# Interface edits in a minibinder against a cytochrome c7-like protein

The binder covered a largely nonpolar surface on a cytochrome c7-like domain-containing protein from Gammaproteobacteria: a short helix rich in methionine and leucine, a cysteine-bearing segment, and a loop carrying an aspartate.

Target sequence: MMRIARWISVVLLAGLAMTSPAVAQEAAPKHKPLAEDGLHDPDLPGVHMLQEPGDVLGHLPATTSGNLVDWNKAVRDGYIEPRATLLDRGEVKTLDLDIYLPNTGDAKVVRFPHLEHSEWLDCNNCHPVPFAEEVGATPMSMLEILMGEYCGICHGAVAFPLTECSRCHSVDYDDYLKIRDQQRR

Starting binder, 71 residues in three helices: QNPLRDVMSVIAYMRAIGKPDLKLYKKLLKLMEDFKEYNEKNPDYKDAELKKAIFEDMIKEAKEIIKKLES

A model of the two together, with the target as the first chain:
């Protein structure tokens, strides 16, 4: 018998996970019914006329975002095909360039991957507002970001939440210096 | 009780009203200081060292905002 005393959920086959003896497996994120999401009045008839998120989004790749969808993976795997502009299908332009933001005090350096953003977002969603096109030219703070500015416009809703700190603050300063020095010209 | 939840709840309220006042920034500052103390006493908390560094910067910024609002 395991010596762990925690109230462990049992991993069960066929969705019968009522008890958990040996291994806790993290459950996939689940879409709440609209009547139970804390945003809609379940007593109003309009809520029953809306599409349920689980029915329309539940087949898409999952993540910890507020809408529970990994939109980058949804594009990569062919579930959706973004347009270049609202009225013109055009061709989506991507940029495979990591930006490193070292002005993070004692915290790890932030890595920003353009590729994962540009695969489903047009450049003008980010530039020139809220981000200048020059690294370090946009003065931003973690508090402003938590308040919904800059990265906080998306992260928490359509992208993973800001409380997953190490997903952005992922590079030791010494490693940043090596990367910077290797990027010679 | 995890004080990070209290911090994030006040932030969500401040975002919803759009123009938080001095009283709310002081409340946020108090809660962030409480979380910093909690985090320092709980080194096994996920990303504890990273959260310490991040919250030190945010506490400094909140104090600057409060000073500006008081002037």
């Amino acid at each position: 018998m395991m010596r762990i005393a925690r109230w462990i959920s049992v991993v069960l086959l066929a969705g019968l996970a009522m008890t958990s003896p040996a291994v806790a497996q993290e459950a996939a994120p689940k879409h709440k019914p609209l009547a139970e999401d804390g945003l809609h009045d379940p007593d109003l008839p309009g809520v029953h006329m809306l599409q349920e998120p689980g029915d329309v989004l539940g087949h898409l790749p999952a993540t910890t975002s507020g809408n529970l969808v990994d939109w980058n993976k949804a594009v990569r795997d062919g579930y959706i095909e973004p347009r270049a502009t609202l009225l013109d299908r055009g061709e989506v332009k991507t940029l495979d360039l990591d930006i490193y933001l070292p002005n993070t005090g004692d915290a790890k350096v932030v890595r920003f991957p353009h590729l994962e953003h540009s695969e489903w977002l047009d450049c003008n969603n980010c530039h020139p507002v809220p981000f200048a096109e020059e690294v370090g030219a946009t003065p931003m703070s973690m508090l402003e970001i938590l308040m919904g500015e800059y990265c906080g416009i998306c992260h928490g809703a359509v992208a993973f939440p800001l409380t997953e700190c190490s997903r952005c603050h992922s590079v030791d300063y010494d490693d940043y210096l090596k990367i910077r020095d290797q990027q010679r010209r | 009780q995890n004080p990070l939840r209290d911090v994030m709840s006040v932030i969500a309220y401040m975002r919803a009203i759009g123009k938080p006042d001095l009283k709310l920034y002081k409340k946020l500052l108090k809660l962030m200081e409480d979380f910093k103390e909690y985090n320092e006493k709980n080194p096994d908390y996920k990303d504890a060292e990273l959260k310490k560094a991040i919250f030190e910067d945010m506490i400094k910024e909140a104090k600057e905002i409060i000073k500006k609002l008081e002037s």

Binder helix 1 lay against target Leu146, Met147 and Thr163, while helix 3 reached from target Cys165 and Asp106 to Leu143. All structures and changes in binding came from computational prediction, and none was measured experimentally.

Each candidate was made from, and compared with, the parent sequence, meaning the best design up to that point. Edits always refer to the binder and were carried forward only where stated.

## L28F, E61L and A62G

Binder Glu61 hydrogen-bonded to target Ser141 and rested on Leu143, near the like-charged Glu144. Binder Leu28 and Ala62 grazed the same target helix. With the three edits, the modelled interface deteriorated sharply, and no reliable binding arrangement emerged. Losing the hydrogen bond may have outweighed any relief of repulsion, and glycine may also have loosened helix 3.

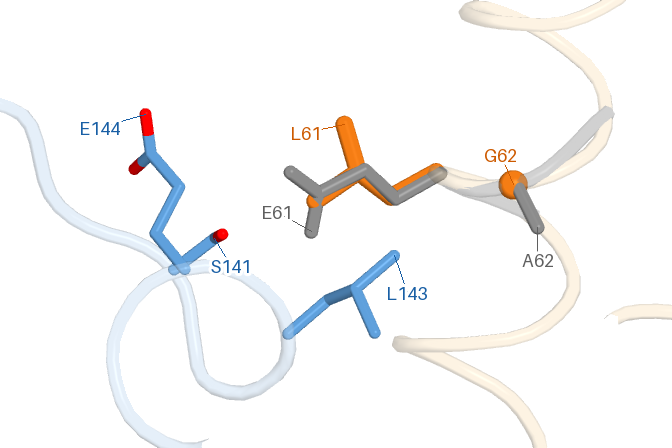
E61L and A62G, laid onto the earlier pose near target Ser141, Leu143 and Glu144, with old side chains gray, new ones orange and target residues blue. These views use one predicted model apiece and draw its polar contacts as dashes; the text goes by what most predictions agree on, which may be fewer bonds.

## I54L and E56K

In helix 3, Ile54 contacted target Met142, Cys165 and His169, and Glu56 faced the negative charge of target Asp106. This candidate was predicted to bind better and became the parent sequence. Lys56 formed a salt bridge with Asp106, while Leu54 exchanged target Met142 for Ala107. Turning repulsion into attraction was a plausible cause, although neither edit was tested alone.

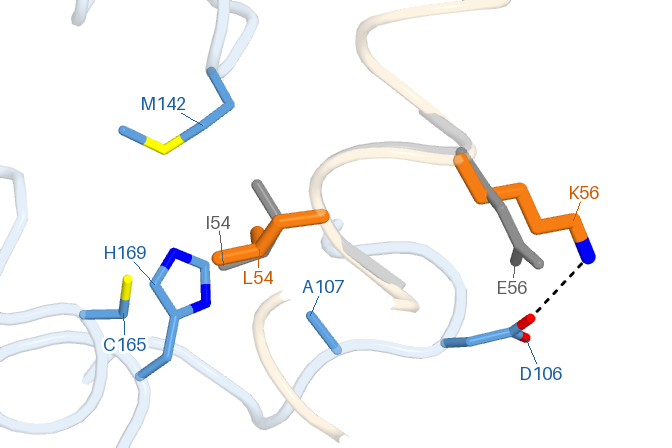
I54L and E56K with target Asp106, Ala107, Met142, Cys165 and His169.

## R15H, L28A and E61A

Arg15, in helix 1, hydrogen-bonded to the backbone of target Met147. Binder Glu61 bonded to target Ser141, and Leu28 skimmed target Leu143. Predicted affinity was far lower, and the binder could not be placed with confidence. The shorter side chains probably failed to reach either hydrogen-bond partner.

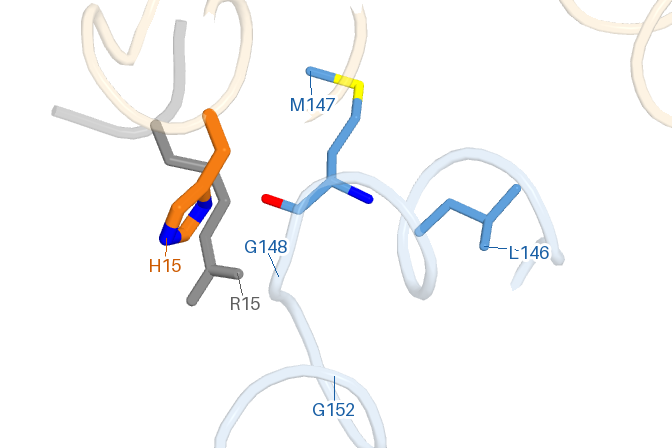
R15H beside target Leu146, Met147, Gly148 and Gly152.

## M58F and A62L

Met58, in helix 3, nestled among target Met142, Leu143 and Leu146, with binder Ala62 at the edge of that patch. These edits were predicted to weaken binding. Phe58 lost contact with Leu143, which Leu62 now met instead. A rigid ring may have fitted the patch less well than flexible methionine.

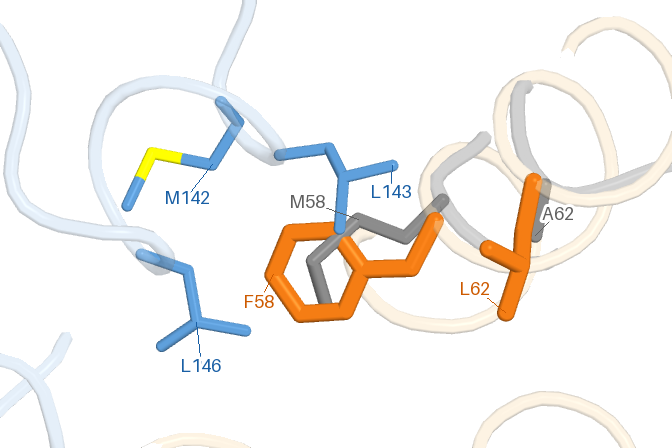
M58F and A62L against target Met142, Leu143 and Leu146.

## M14I, P20L and E61I

Binder Met14 leaned on target Met147, which the loop residue Pro20 only brushed, and Glu61 engaged target Ser141 and Leu143. The candidate was predicted to bind much worse, with no dependable model of the complex. Isoleucine could not keep the Ser141 hydrogen bond, but two branched side chains in helices, or the altered loop, may also have contributed.

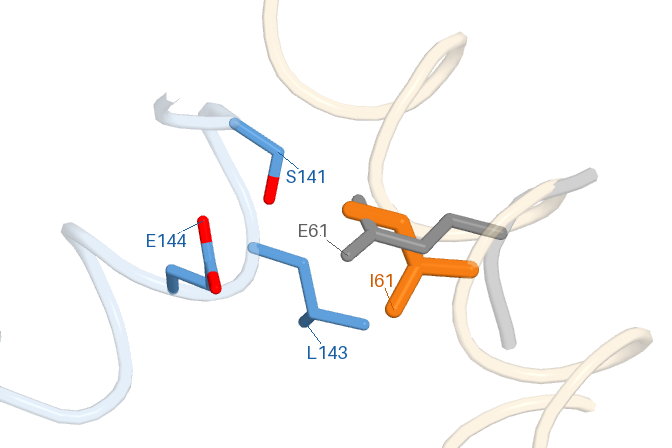
E61I, laid onto the earlier pose, with target Ser141, Leu143 and Glu144.

## L28M, A53Q and K56E

Binder Leu28 lay at the fringe of target Leu143, Ala53 sat against target Asp106 and Ala107, and Lys56 paired with that aspartate. The modelled interface deteriorated. Met28 made firmer contact with Leu143 and Gln53 kept the same neighbours, so the likeliest cost was Glu56, which replaced the salt bridge with repulsion.

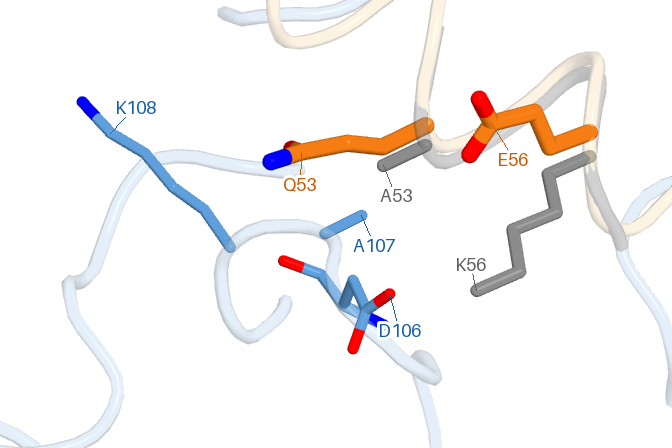
A53Q and K56E near target Asp106, Ala107 and Lys108.

## L50Y, K56M and A62S

Binder Leu50 was tucked among target Ala107, Cys165, Ser166 and His169. Further along helix 3, Lys56 held the salt bridge and Ala62 grazed target Leu143. Together the edits were predicted to diminish binding greatly, leaving the binder's position uncertain. Tyrosine may have been too bulky for the site, and methionine offered no charge to target Asp106.

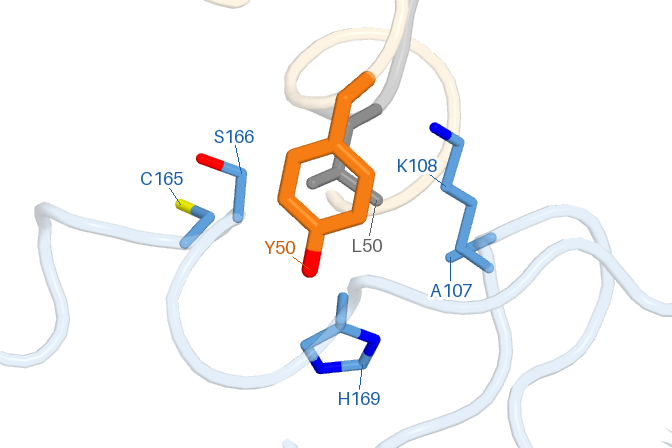
L50Y among target Ala107, Lys108, Cys165, Ser166 and His169.

## R15L and D47Y

Both original residues made hydrogen bonds, Arg15 to the backbone of target Met147 and Asp47, in a binder loop, to target Ser166. Predicted affinity was much lower, and no trustworthy complex was obtained. Leucine has no side-chain donor and tyrosine mimics aspartate poorly, so both bonds were probably lost.

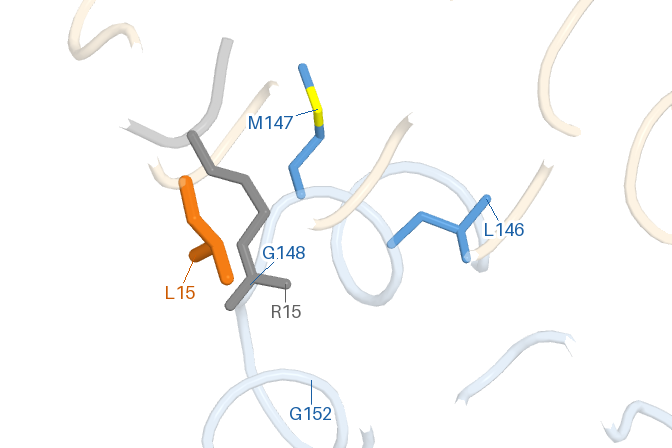
R15L, laid onto the earlier pose, near target Leu146, Met147 and Gly148.

## L4Y and M58F

Leu4, early in helix 1, lightly touched target Thr163, and Met58 contacted target Met142, Leu143 and Leu146. The modelled interface deteriorated markedly. Tyr4 remained peripheral, while Phe58 again lost Leu143. That repetition suggested a preference for methionine, although the contacts did not explain why this decline exceeded the earlier one with M58F.

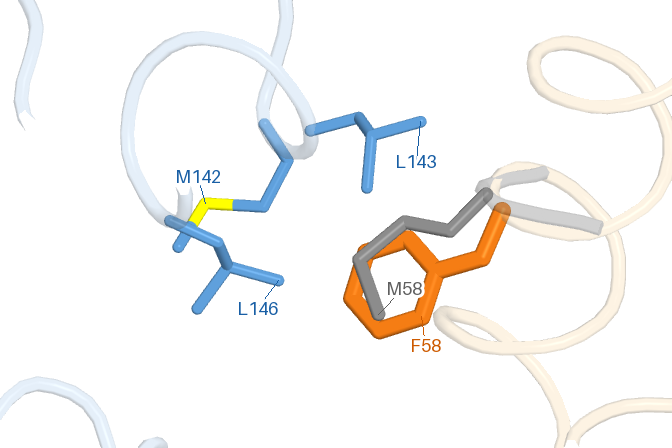
M58F with target Met142, Leu143 and Leu146.

## R15K, P20L and D57R

Binder Arg15 bonded to the backbone of target Met147, Pro20 brushed that methionine, and Asp57 skirted the target loop from Thr104 to Asp106. This combination was predicted to bind worse. Arg57 gained hydrogen bonds to target Asn103, but Lys15 lacked the backbone bond and Leu20 had no consistent contact. The new bonds apparently did not repay the losses.

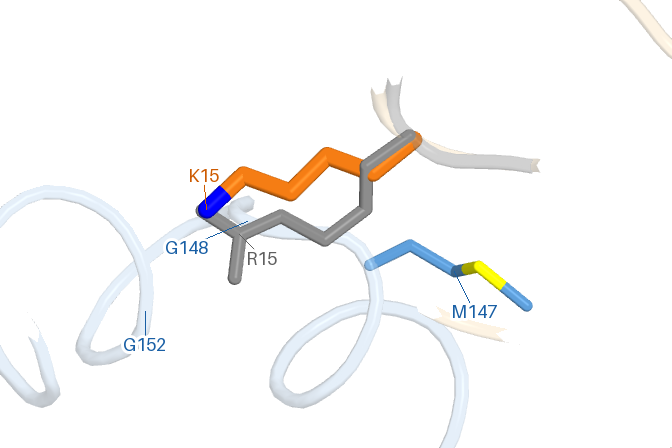
R15K, with the old binder laid onto the new pose, beside target Met147, Gly148 and Gly152.

## R15W and M58I

Binder Arg15 held the end of the target helix at Met147 and Gly148, while Met58 covered that helix's nonpolar face. Replacing both was predicted to weaken binding severely, and the binder had no clear placement. Tryptophan probably could not reproduce arginine's hydrogen-bond geometry, and isoleucine may have lacked methionine's reach.

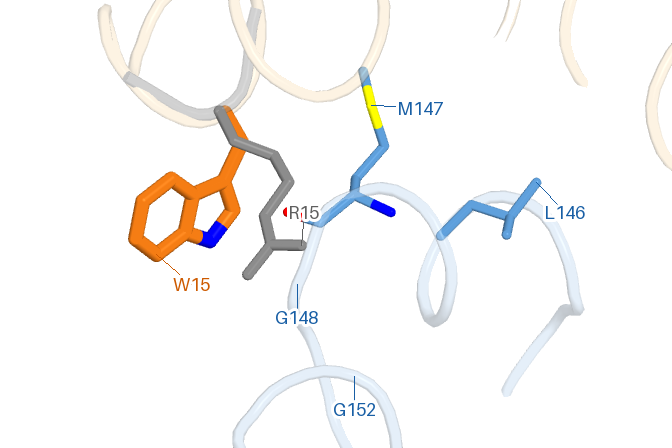
R15W, laid onto the earlier pose, with target Leu146, Met147 and Gly148.

## R15K and L28F

Besides making its backbone bond, binder Arg15 lay along target Met147 and Gly148, while Leu28, in helix 2, just reached target Leu143. Predicted affinity was lower. Phe28 settled against Leu143, but Lys15 lost both the bond and the Gly148 contact. Positive charge alone therefore seemed insufficient, perhaps because the bond needed arginine's longer reach and planar guanidinium group.

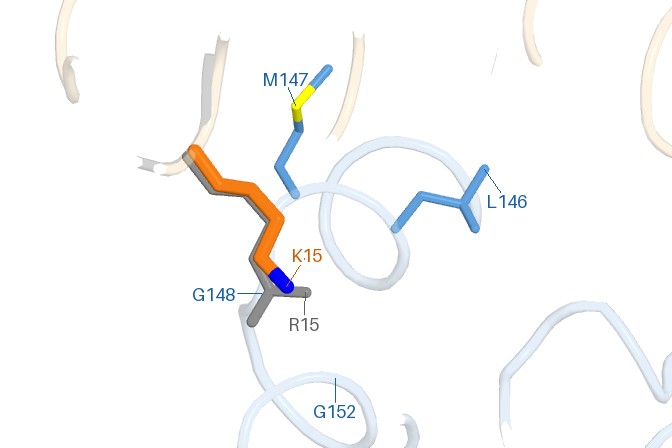
R15K near target Leu146, Met147, Gly148 and Gly152.

## S9T, A16I and K56E

Ser9 and Ala16, in helix 1, had no regular partner on the target, whereas Lys56 paired with target Asp106. The candidate was predicted to bind far worse. The binder shifted, Glu56 faced a like charge, and Thr9 and Ile16 stayed off the interface. Charge reversal probably contributed again, and the two branched residues may have disturbed helix 1.

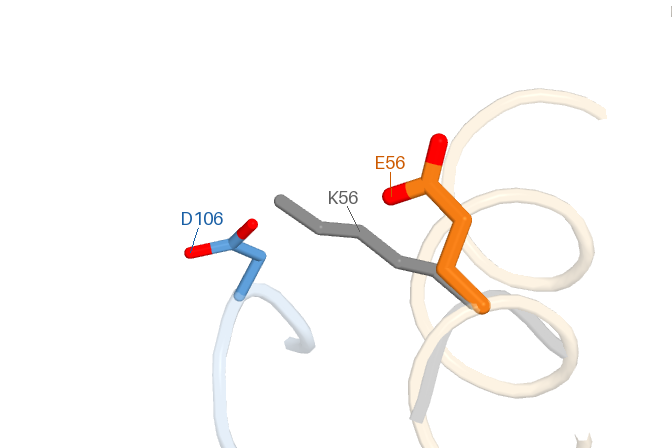
K56E and target Asp106, with the old binder laid onto the new pose.

## A53Q and L54F

In helix 3, Ala53 met target Asp106 and Ala107, and Leu54 met target Ala107, Cys165 and His169. When both were enlarged, the modelled interface deteriorated greatly and yielded no credible arrangement. Crowding was a likely cause. Gln53 had been accommodated in an earlier model, which cast more suspicion on Phe54 without isolating it.

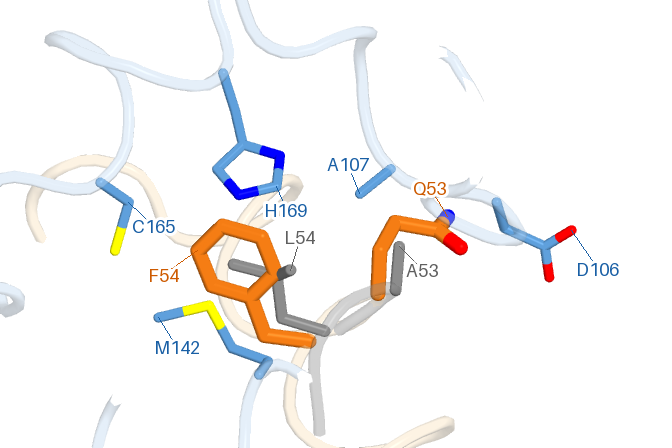
L54F and A53Q with target Asp106, Ala107, Met142, Cys165 and His169.

## I11L, K51Q and K56L

Binder Ile11 rested on target Leu146 and Met147, Lys51 lay against target Cys165, and Lys56 bridged to target Asp106. The edits were predicted to diminish binding. Leu11 and Gln51 kept the same partners, but Leu56 hardly reached Asp106, pointing to the missing salt bridge as the probable cost.

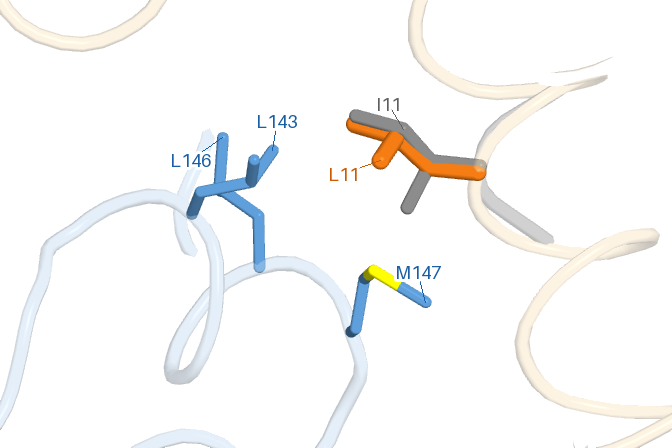
I11L, with the old binder laid onto the new pose, near target Leu143, Leu146 and Met147.

## R5E, Y13R and Y38F

Arg5 and Tyr13, in binder helix 1, and Tyr38, in helix 2, made no lasting contact with the target. These edits were predicted to boost binding, and all three entered the parent sequence. The new residues also stayed off the interface, so contacts did not explain the gain. An effect on the binder's own fold or charge distribution was possible.

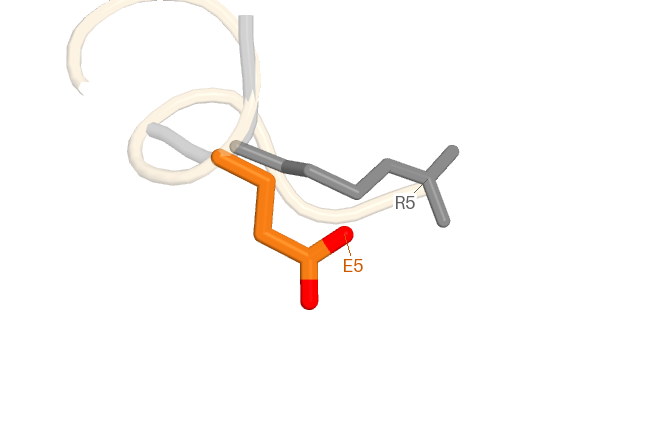
R5E, with no target residue close enough to be drawn.

## M8F and L28A

Met8, in helix 1, contacted target Leu146 and Thr163, while Leu28 grazed target Leu143 and Met147. Predicted affinity was lower than for the new parent sequence. Phe8 added target Leu162 and binder Pro20 gained contact with Met147, but Ala28 left the interface. Binder Arg15 also lost its backbone bond and Met58 lost Leu143, suggesting that the edits disturbed the fit beyond their own sites.

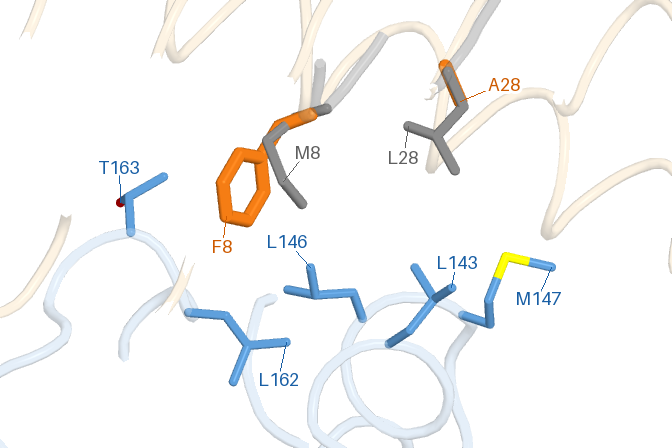
M8F and L28A with target Leu143, Leu146, Met147, Leu162 and Thr163.

## The final design and the target's preferences

The best design carried I54L and E56K together with R5E, Y13R and Y38F. It was predicted to bind far better than the starting binder, and its interface was modelled with confidence.

Final sequence: QNPLEDVMSVIARMRAIGKPDLKLYKKLLKLMEDFKEFNEKNPDYKDAELKKALFKDMIKEAKEIIKKLES

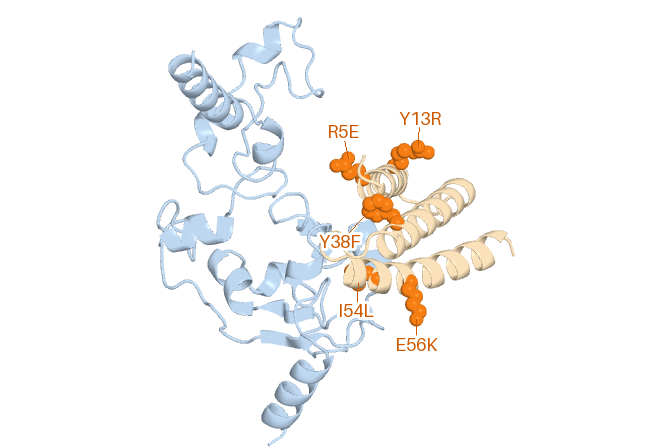
The final complex, with the target pale blue, the binder pale orange and side chains that differ from the start as orange spheres.

The predictions favored a core of medium-sized nonpolar side chains. Binder Met8, Ile11, Met14 and Met58 covered the target helix from Met142 to Met147, supported by Tyr25 on target Met147 and Leu4 on target Thr163. Binder Leu50, Leu54 and the small Ala53 fitted the region around target Ala107, Cys165 and His169, with Lys51 alongside.

Around that core, they favored specific polar partners on the binder: lysine at 56 for target Asp106, arginine at 15 for the backbone of target Met147, and hydrogen-bonding Glu61 and Asp47 for target Ser141 and Ser166, respectively.

They disfavored candidates with aromatic rings at binder positions 8, 50, 54 or 58, an acidic or neutral residue at 56, a nonpolar residue at 61, or any tested replacement of Arg15. Because every candidate combined edits, these preferences were inferred, most securely at the repeatedly varied positions 15 and 56.